# Editing a minibinder against a palmitoyl-protein hydrolase

The target is a palmitoyl-protein hydrolase from Acanthoscelides obtectus, possibly a single domain of it: MAMEALHLVKQTGKACTGSVIFLHGSGDTGQGFLNWVKFLMGSDFGLPHINFYFPTAPLRPYTPLGGSTSNVWFDRYNITPDVPEHIQTLEAIGQEMKGLIGKVADSGVPLNRIVIGTTSTYST

The starting design is an 81-residue minibinder: SLYFEIDLYDEEGNLLLELIIIFEVDEDGDVDVDVILGGDFGDESFDLDDIDLDEYDFDPVQKDVIEFFLRFARRIIEANQ

Co-folded model of the target and the binder:
């Protein structure tokens, strides 16, 4: 499954020397996460040297929702930490993410300046 | 609990920078925030207001990203009060 729409917020200055790739939470989208950042930080949140990327996870059947489709980076057998990893979907998204990181690096941003941001929620 | 993690690696897979921001709601309904800084900068934990970025030898990209996420964390707290 391929990643869906990618939203870009470009650097505000002349040159991009770093990038942040935001990975939204399960069931959100890149647009949804971007809207949340705009709401909290303002629509003009951009930085002089940083491109922000908001990719959207593929729609895939999601086992914890009884097989209903959701925008998730990978499937899992349950939302508890003691279940095995869903290797097939993890490997698939790993390849897609390598592709995105490669494109960012090819644009002139060194690999050691590409920041991956993730979010998660836990219930106690 | 809501948590953000920011990771930066070199081409060899070494962790250069890790920033973890953990939001928890206490018994009174107030949001508590812990900030964990890792990678080349050690494994140190701070309250949001206690971190002093000038004590560290961040490059400009690292500093801009860290400052952005610290502001983001502040805005999450404000939105939940």
């Amino acid at each position: 499954m391929a990643m869906e729409a990618l939203h870009l917020v470009k650097q505000t200055g002349k040159a991009c020397t770093g990038s942040v790739i935001f990975l939204h939470g399960s069931g959100d989208t890149g647009q949804g996460f971007l809207n949340w950042v705009k709401f909290l930080m303002g629509s003009d949140f951009g930085l002089p040297h940083i491109n922000f990327y908001f990719p959207t996870a593929p729609l895939r059947p999601y086992t914890p929702l009884g097989g209903s489709t959701s925008n998730v980076w990978f499937d899992r057998y349950n939302i508890t930490p003691d279940v095995p990893e869903h290797i097939q979907t993890l490997e698939a998204i790993g390849q897609e993410m390598k592709g995105l990181i490669g494109k960012v690096a090819d644009s002139g941003v060194p690999l050691n300046r590409i920041v991956i941001g993730t979010t998660s929620t836990y219930s106690t | 609990s809501l948590y953000f993690e920011i990771d930066l690696y070199d081409e060899e897979g070494n962790l250069l920078l890790e920033l973890i921001i953990i939001f928890e709601v206490d018994e009174d309904g107030d949001v508590d925030v812990d900030v964990i800084l890792g990678g080349d900068f050690g494994d140190e934990s701070f309250d949001l207001d206690d971190i002093d970025l000038d004590e560290y030898d961040f490059d400009p990209v690292q500093k801009d990203v860290i400052e952005f996420f610290l502001r983001f964390a502040r805005r999450i707290i404000e939105a939940n009060q």

The site has two parts. The binder's first strand pairs with a target strand through backbone hydrogen bonds to Ile116, Thr118, Ser120 and Tyr122. The binder's helix covers a hydrophobic target surface that includes Val20, Phe22, Trp36, Leu40, Met41, Phe45, Leu47 and Phe52.

The structures and the direction of each binding change are computational predictions, unconfirmed by measurement. Each mutant is made from, and compared with, the best binder so far, called the working design. Edited residues always belong to the binder.

## Mutant 1

This mutant has glutamate in place of Leu8, which lies against target residues Asn112 to Val115, and serine in place of Asp59, which forms a salt bridge with target Arg113. Predicted affinity is about the same, so the starting design stays. Glu8 still reaches target Asn112 and Val115, while the salt bridge disappears, suggesting that it is dispensable here.

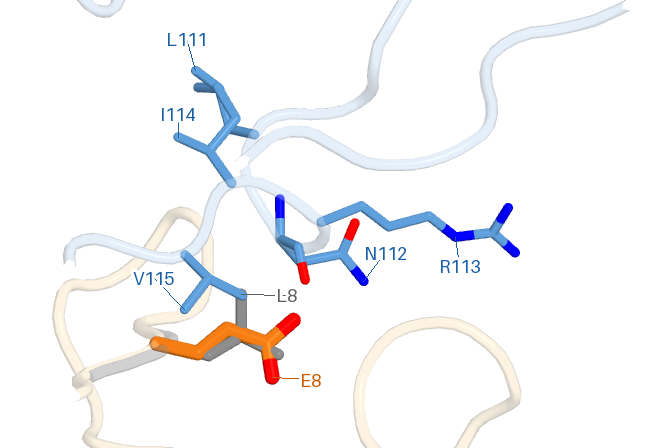
Glutamate (orange) in place of Leu8 (gray), with target residues Leu111 to Val115 (blue). Dashes in these pictures mark polar contacts in a single prediction; a bond that most other predictions lack is treated as absent in the text.

## Mutant 2

The single edit is isoleucine in place of Phe4, whose ring meets target Phe33, Trp36 and Thr119. It is predicted to stabilize the complex and joins the working design. Ile4 only grazes target Thr118 and Thr119, but binder Phe72 now reaches target Phe22. The smaller side chain may let the helix settle more comfortably.

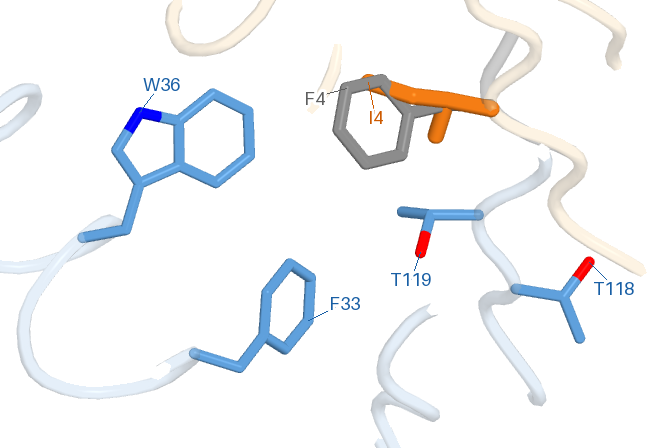
Isoleucine in place of Phe4, with target Phe33, Trp36, Thr118 and Thr119.

## Mutant 3

Aspartate in place of Glu5, the backbone partner of target Thr118, accompanies lysine in place of Arg75, which rests on target Leu40 and Met41. The predicted effect is neutral, and neither is kept. Lys75 lacks arginine's hydrogen bond to the target Leu40 backbone, but the packing and strand pairing survive, which may suffice.

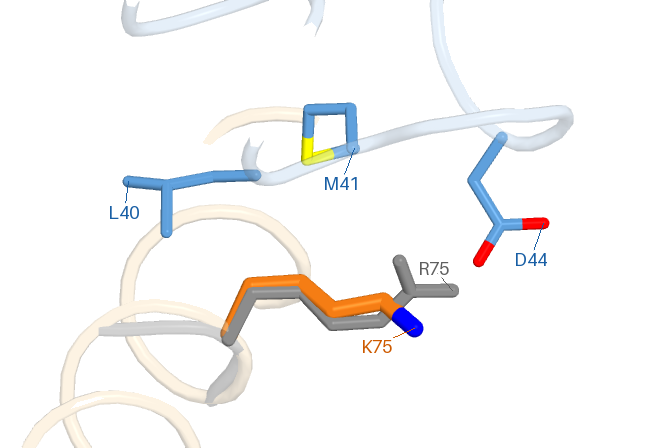
Lysine in place of Arg75, with target Leu40, Met41 and Asp44.

## Mutant 4

The edits are phenylalanine in place of Ile4, valine in place of Asp7, tyrosine in place of Asp59 and valine in place of Ile76. The old residues lie by target Thr119, Ile116, Arg113 and Trp36, respectively. Predicted affinity is lower, and the mutant is dropped. Phe4 regains its aromatic neighbors, but the salt bridge goes and Val76 makes little contact. Restoring Phe4 probably contributes, given mutant 2.

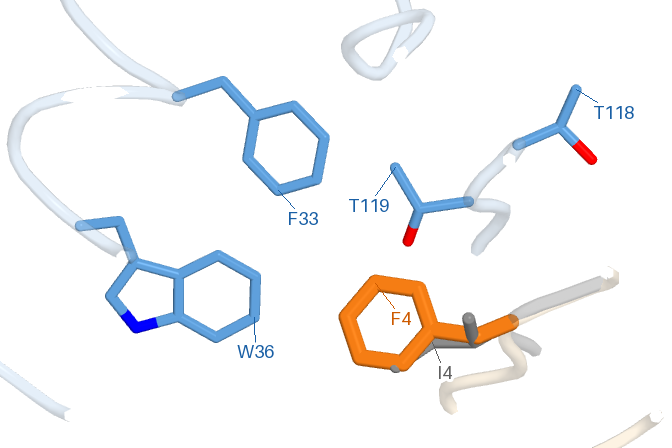
Phenylalanine in place of Ile4, with target Phe33, Trp36 and Thr119.

## Mutant 5

Glutamine in place of Phe68 alters a residue nestled among target Met41, Phe45, Leu47 and Phe52. With it come asparagine in place of Ser1, isoleucine in place of Leu2 and aspartate in place of Glu11, near the ends of the target strand. This mutant is expected to be a much weaker binder and is discarded. Gln68 hydrogen-bonds to the target backbone at Asp44 and Gly46 but leaves Met41 and Phe52. A polar amide probably suits this hydrophobic pocket poorly, though the other edits may contribute.

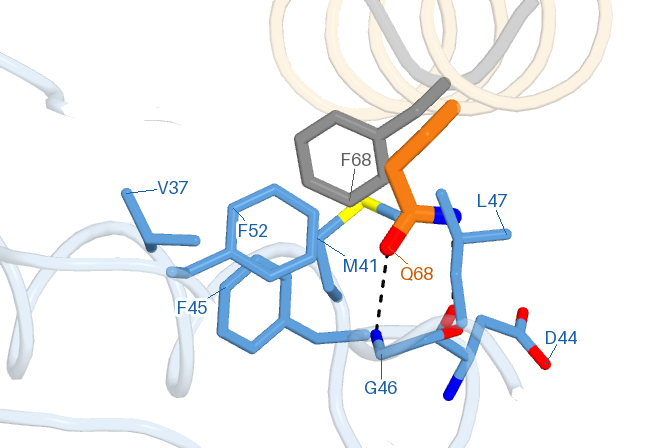
Glutamine in place of Phe68, with target Met41, Asp44, Phe45, Gly46 and Phe52.

## Mutant 6

Tryptophan in place of Phe68, in the same pocket, is paired with methionine in place of Gln62, which hydrogen-bonds to the target Asn112 backbone. The predicted effect is positive, and both carry forward. Trp68 keeps phenylalanine's partners, adds target Phe22 and Val37, and hydrogen-bonds to the target Phe45 backbone. Met62 lies against target Arg113 and Val115. The larger indole plausibly fills the pocket better while offering an NH donor, but either edit could be responsible.

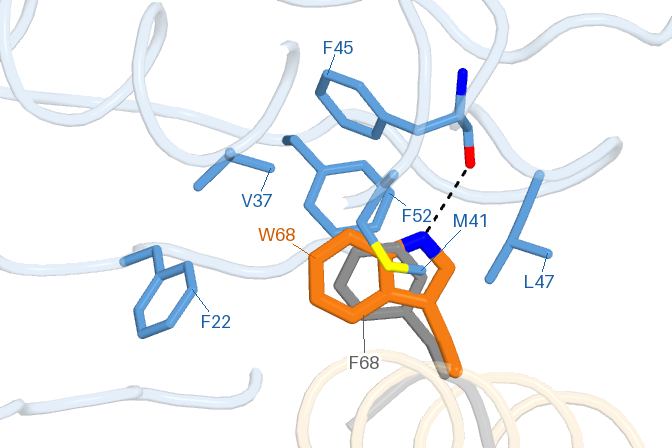
Tryptophan in place of Phe68, with target Phe22, Val37, Met41 and Phe45.

## Mutant 7

Histidine in place of Tyr9 and leucine in place of Asp10 alter residues that brush target Asn112. Valine in place of Arg71 and valine in place of Ile76 alter the helix beside target Met41 and Trp36. The set is predicted to destabilize the complex greatly and is rejected. His9 pairs with target Ile116 and Val71 meets target Met41, but binder Ile6 and Leu8 lose contacts. Valine's low helix propensity may add to the cost.

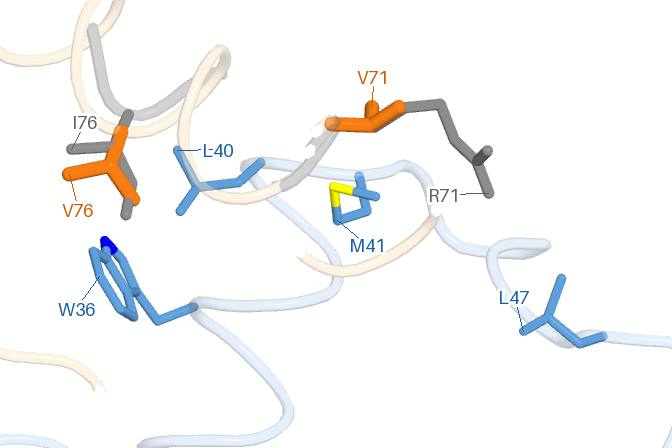
Valine in place of both Arg71 and Ile76, with target Trp36, Leu40 and Met41.

## Mutant 8

Along target residues Val115 to Thr119, the binder takes valine in place of Ile4, proline in place of Glu5 and valine in place of Ile6. It also has tyrosine in place of Asp59, the partner of target Arg113. Predicted affinity is far lower, and nothing is kept. The pose shifts, sliding the strand pairing by two residues so that binder Ser1 meets target Thr124. Proline lacks a backbone NH, which may disfavor the original pairing with target Thr118.

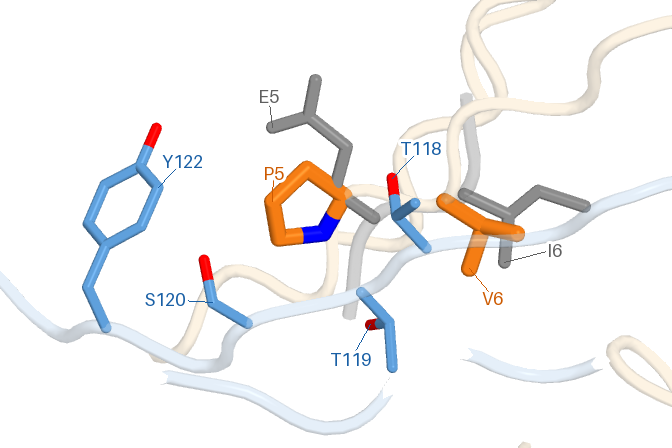
Proline in place of Glu5 and valine in place of Ile6, with target Thr118 to Ser120 and the old binder overlaid on the new pose.

## Mutant 9

The same stretch receives methionine in place of Ile4, methionine in place of Glu5 and phenylalanine in place of Ile6, along with lysine in place of Glu11, which touches target Leu111. The predicted effect is strongly negative, so the working design stands. The pairing slides again, and Phe6 sits on target Thr119, away from Val115 and Gly117. Its ring may fit poorly where isoleucine sat.

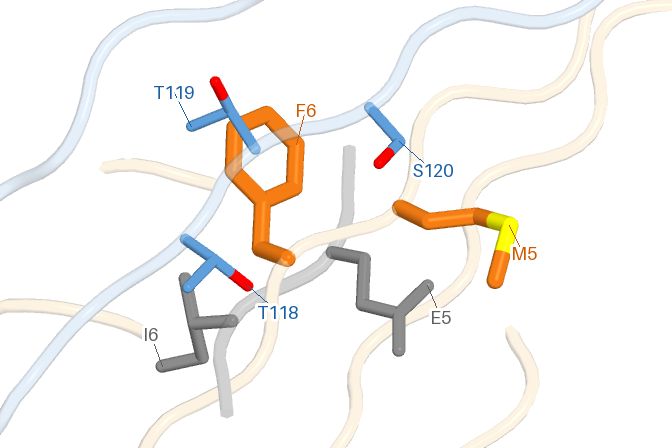
Methionine in place of Glu5 and phenylalanine in place of Ile6, with target Thr118 to Ser120 and the old binder overlaid on the new pose.

## Mutant 10

This mutant combines glutamate in place of Ser1, asparagine in place of Tyr3 and methionine in place of Ile6, all along the target strand, with glycine in place of Asp64, which skims target Leu47. It is expected to bind far more weakly and is set aside. Strand pairing persists, but binder Val65 loses target Val20 and Val115. The flexible glycine may loosen the helix, though its effect is not isolated.

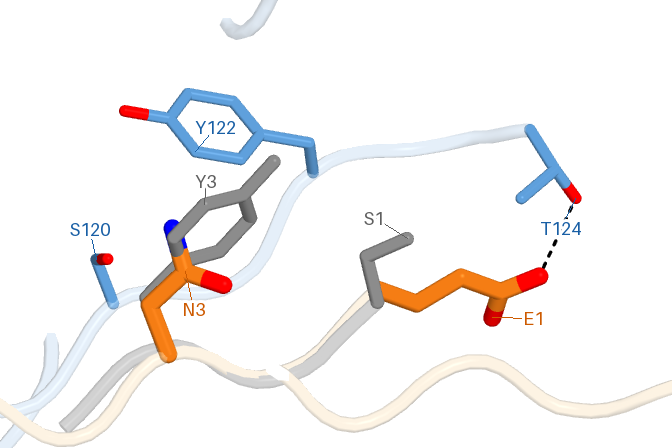
Glutamate in place of Ser1 and asparagine in place of Tyr3, with target Ser120, Tyr122 and Thr124.

## Mutant 11

The helix takes tyrosine in place of Val61, which touches target Arg113, and tryptophan in place of Phe69, which covers target Val20 and Phe22. The pair is predicted to destabilize the complex severely and is dropped. Tyr61 hydrogen-bonds to the target backbone at Ser19, Arg113 and Val115, yet binder Met62 loses its packing and Trp69 loses target Val20. The added bulk may displace neighbors that already fit.

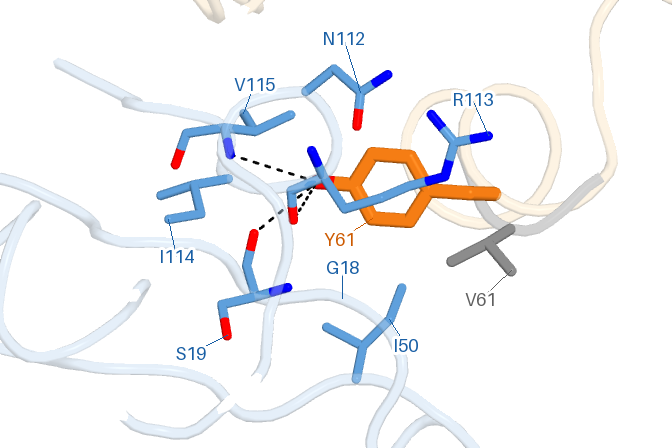
Tyrosine in place of Val61, with target Ser19, Ile50, Arg113 and Val115.

## Mutant 12

Methionine in place of Leu2 changes a residue in slight contact with target Ser120 and Thr121. Predicted affinity hardly moves, and leucine stays. Met2 lies against target Trp36, Thr119 and Thr121; the cost of ordering its flexible chain may offset that packing.

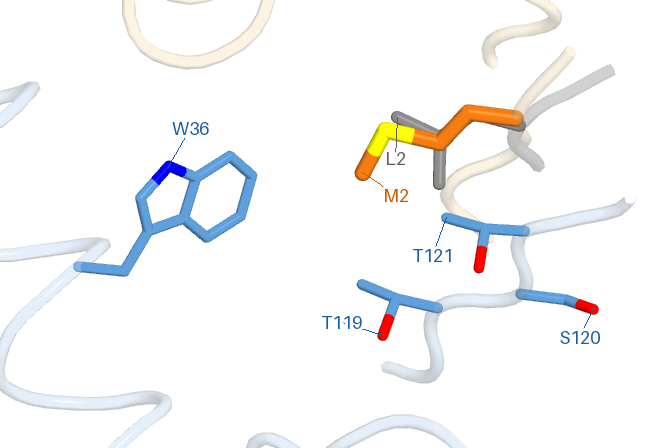
Methionine in place of Leu2, with target Trp36, Thr119 and Thr121.

## Mutant 13

The edit is threonine in place of Glu5, which pairs with target Thr118. The predicted effect is negligible, and the edit is not adopted. Thr5 makes the same backbone bond, which presumably depends little on which of these side chains is present.

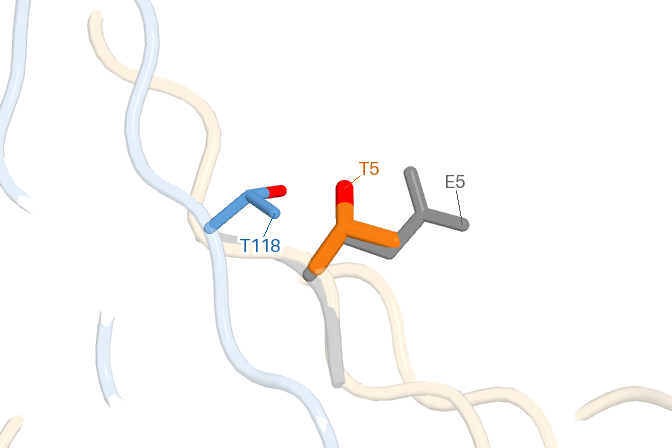
Threonine in place of Glu5, with target Thr118.

## Mutant 14

Tyrosine in place of Glu5, opposite target Thr118, comes with glutamine in place of Ile76, which touches target Trp36. Expected binding is about equal, leaving the working design unchanged. The pose shifts, with Tyr5 pairing with target Ser120 and Gln76 meeting target Leu40. A displaced strand therefore need not be costly, and may not alone explain mutants 8 and 9.

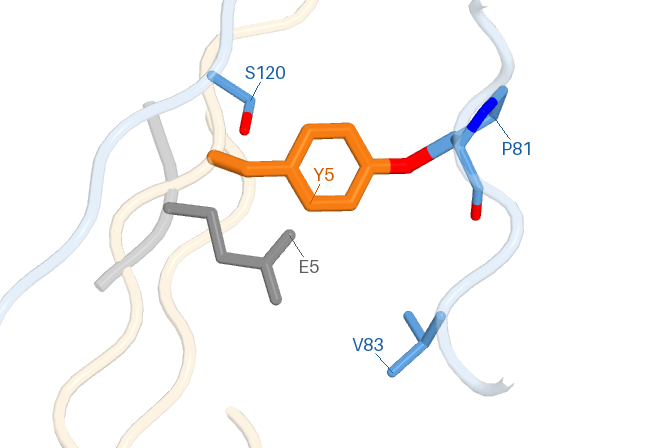
Tyrosine in place of Glu5, with target Pro81, Val83 and Ser120 and the old binder overlaid on the new pose.

## Mutant 15

Tyrosine in place of Ile6 and phenylalanine in place of Leu8 change neighbors of target Val115. Methionine in place of Ile76 and valine in place of Ala79 change residues near target Trp36 and Leu40. Predicted affinity is much lower, and all are discarded. Tyr6 reaches target Phe22 and Phe8 target Gly117, but backbone bonds to target Ile116, Thr118 and Tyr122 are lost. The rings may push the strands out of alignment.

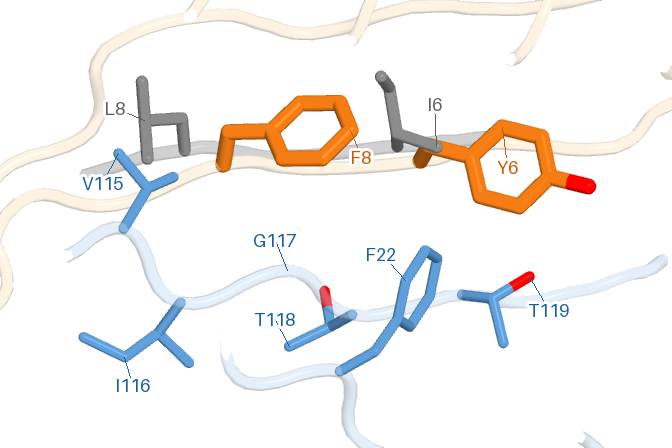
Tyrosine in place of Ile6 and phenylalanine in place of Leu8, with target Phe22 and Val115 to Thr119 and the old binder overlaid on the new pose.

## Mutant 16

Glycine in place of Ser1, aspartate in place of Tyr3 and threonine in place of Glu5 alter the partners of target Tyr122, Ser120 and Thr118. Glutamine in place of Met62 alters a contact with target Arg113 and Val115. The mutant is expected to be a stronger binder and becomes the working design. Strand pairing holds, Gln62 again bonds to target Asn112, and binder Asp59 packs against target Arg113, although binder Ile6 loses contacts. No single edit can be credited, and Thr5 alone was neutral.

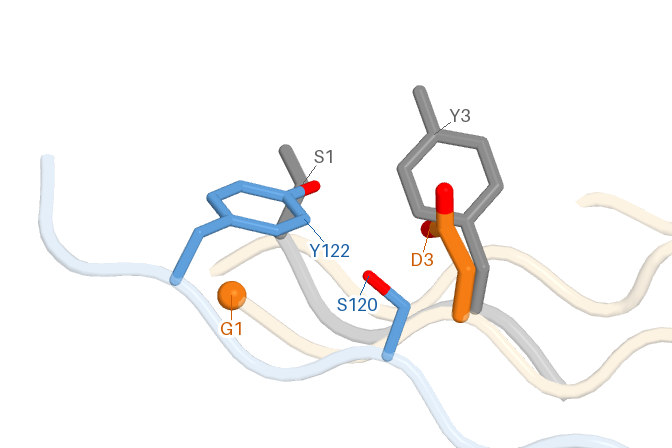
Glycine in place of Ser1 and aspartate in place of Tyr3, with target Ser120 and Tyr122.

## Mutant 17

Lysine in place of Asp10 reverses the charge of a loop residue that grazes target Leu111 and Asn112. Predicted affinity is essentially unchanged, so aspartate remains. Lys10 is just as peripheral, which probably explains the indifference to charge.

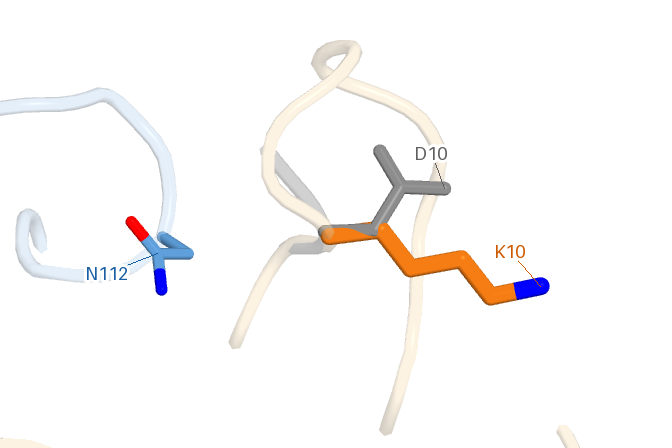
Lysine in place of Asp10, with target Asn112.

## Mutant 18

Isoleucine in place of Gly1 changes the backbone partner of target Tyr122. The predicted effect is sharply negative, and glycine is retained. The backbone bond survives, while binder Leu8 loses target Val115. These contacts do not explain so large a change.

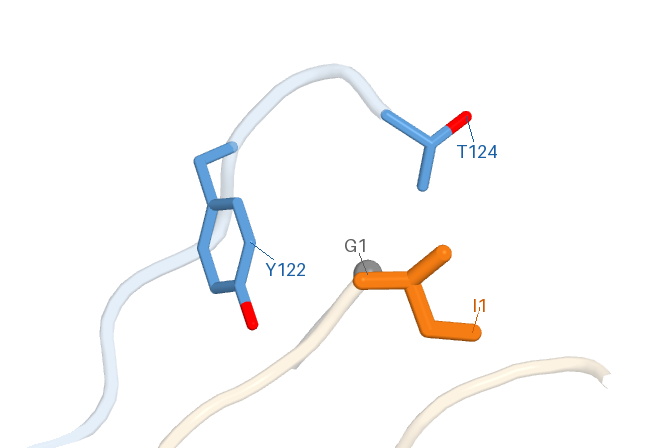
Isoleucine in place of Gly1, with target Tyr122 and Thr124.

## What the target wants from a binder

The best design overall is mutant 16: GLDITIDLYDEEGNLLLELIIIFEVDEDGDVDVDVILGGDFGDESFDLDDIDLDEYDFDPVQKDVIEWFLRFARRIIEANQ

It differs from the start at Gly1, Asp3, Ile4, Thr5 and Trp68. Its predicted affinity is far higher, and its interface is modelled with confidence.

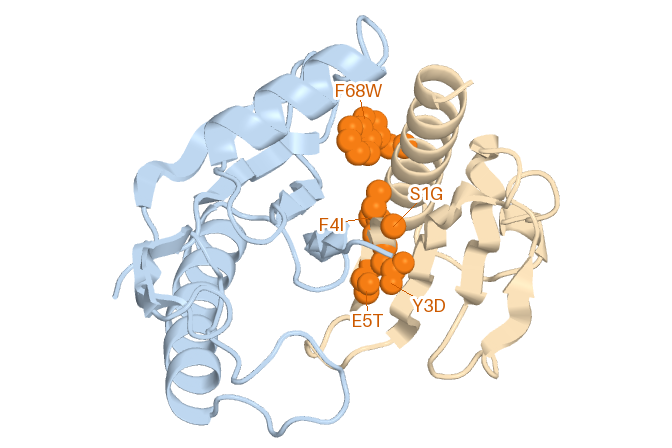
The final complex, with the target pale blue, the binder pale orange and the side chains that differ from the start as orange spheres.

The predictions favor a strand whose positions 1, 3, 5 and 7 pair with target Tyr122, Ser120, Thr118 and Ile116. Position 5 accepts several side chains, whereas single edits favor glycine over isoleucine at 1 and isoleucine over phenylalanine at 4.

On the helix, they favor a large aromatic residue at 68, with tryptophan able both to fill the pocket and to bond to the target Phe45 backbone. Binder Val65, Phe69, Phe72 and Ile76 cover the adjoining hydrophobic surface, while Asp59, Gln62 and Arg75 provide polar contacts that appear more replaceable.

Choices to avoid include proline at 5, aromatic rings at 6 and 8, glycine at 64, glutamine at 68 and extra bulk at 61 and 69, although each appears only alongside other edits. The predictions favor side chains that let the strand and helix sit on the target together, and added contacts alone do not ensure that.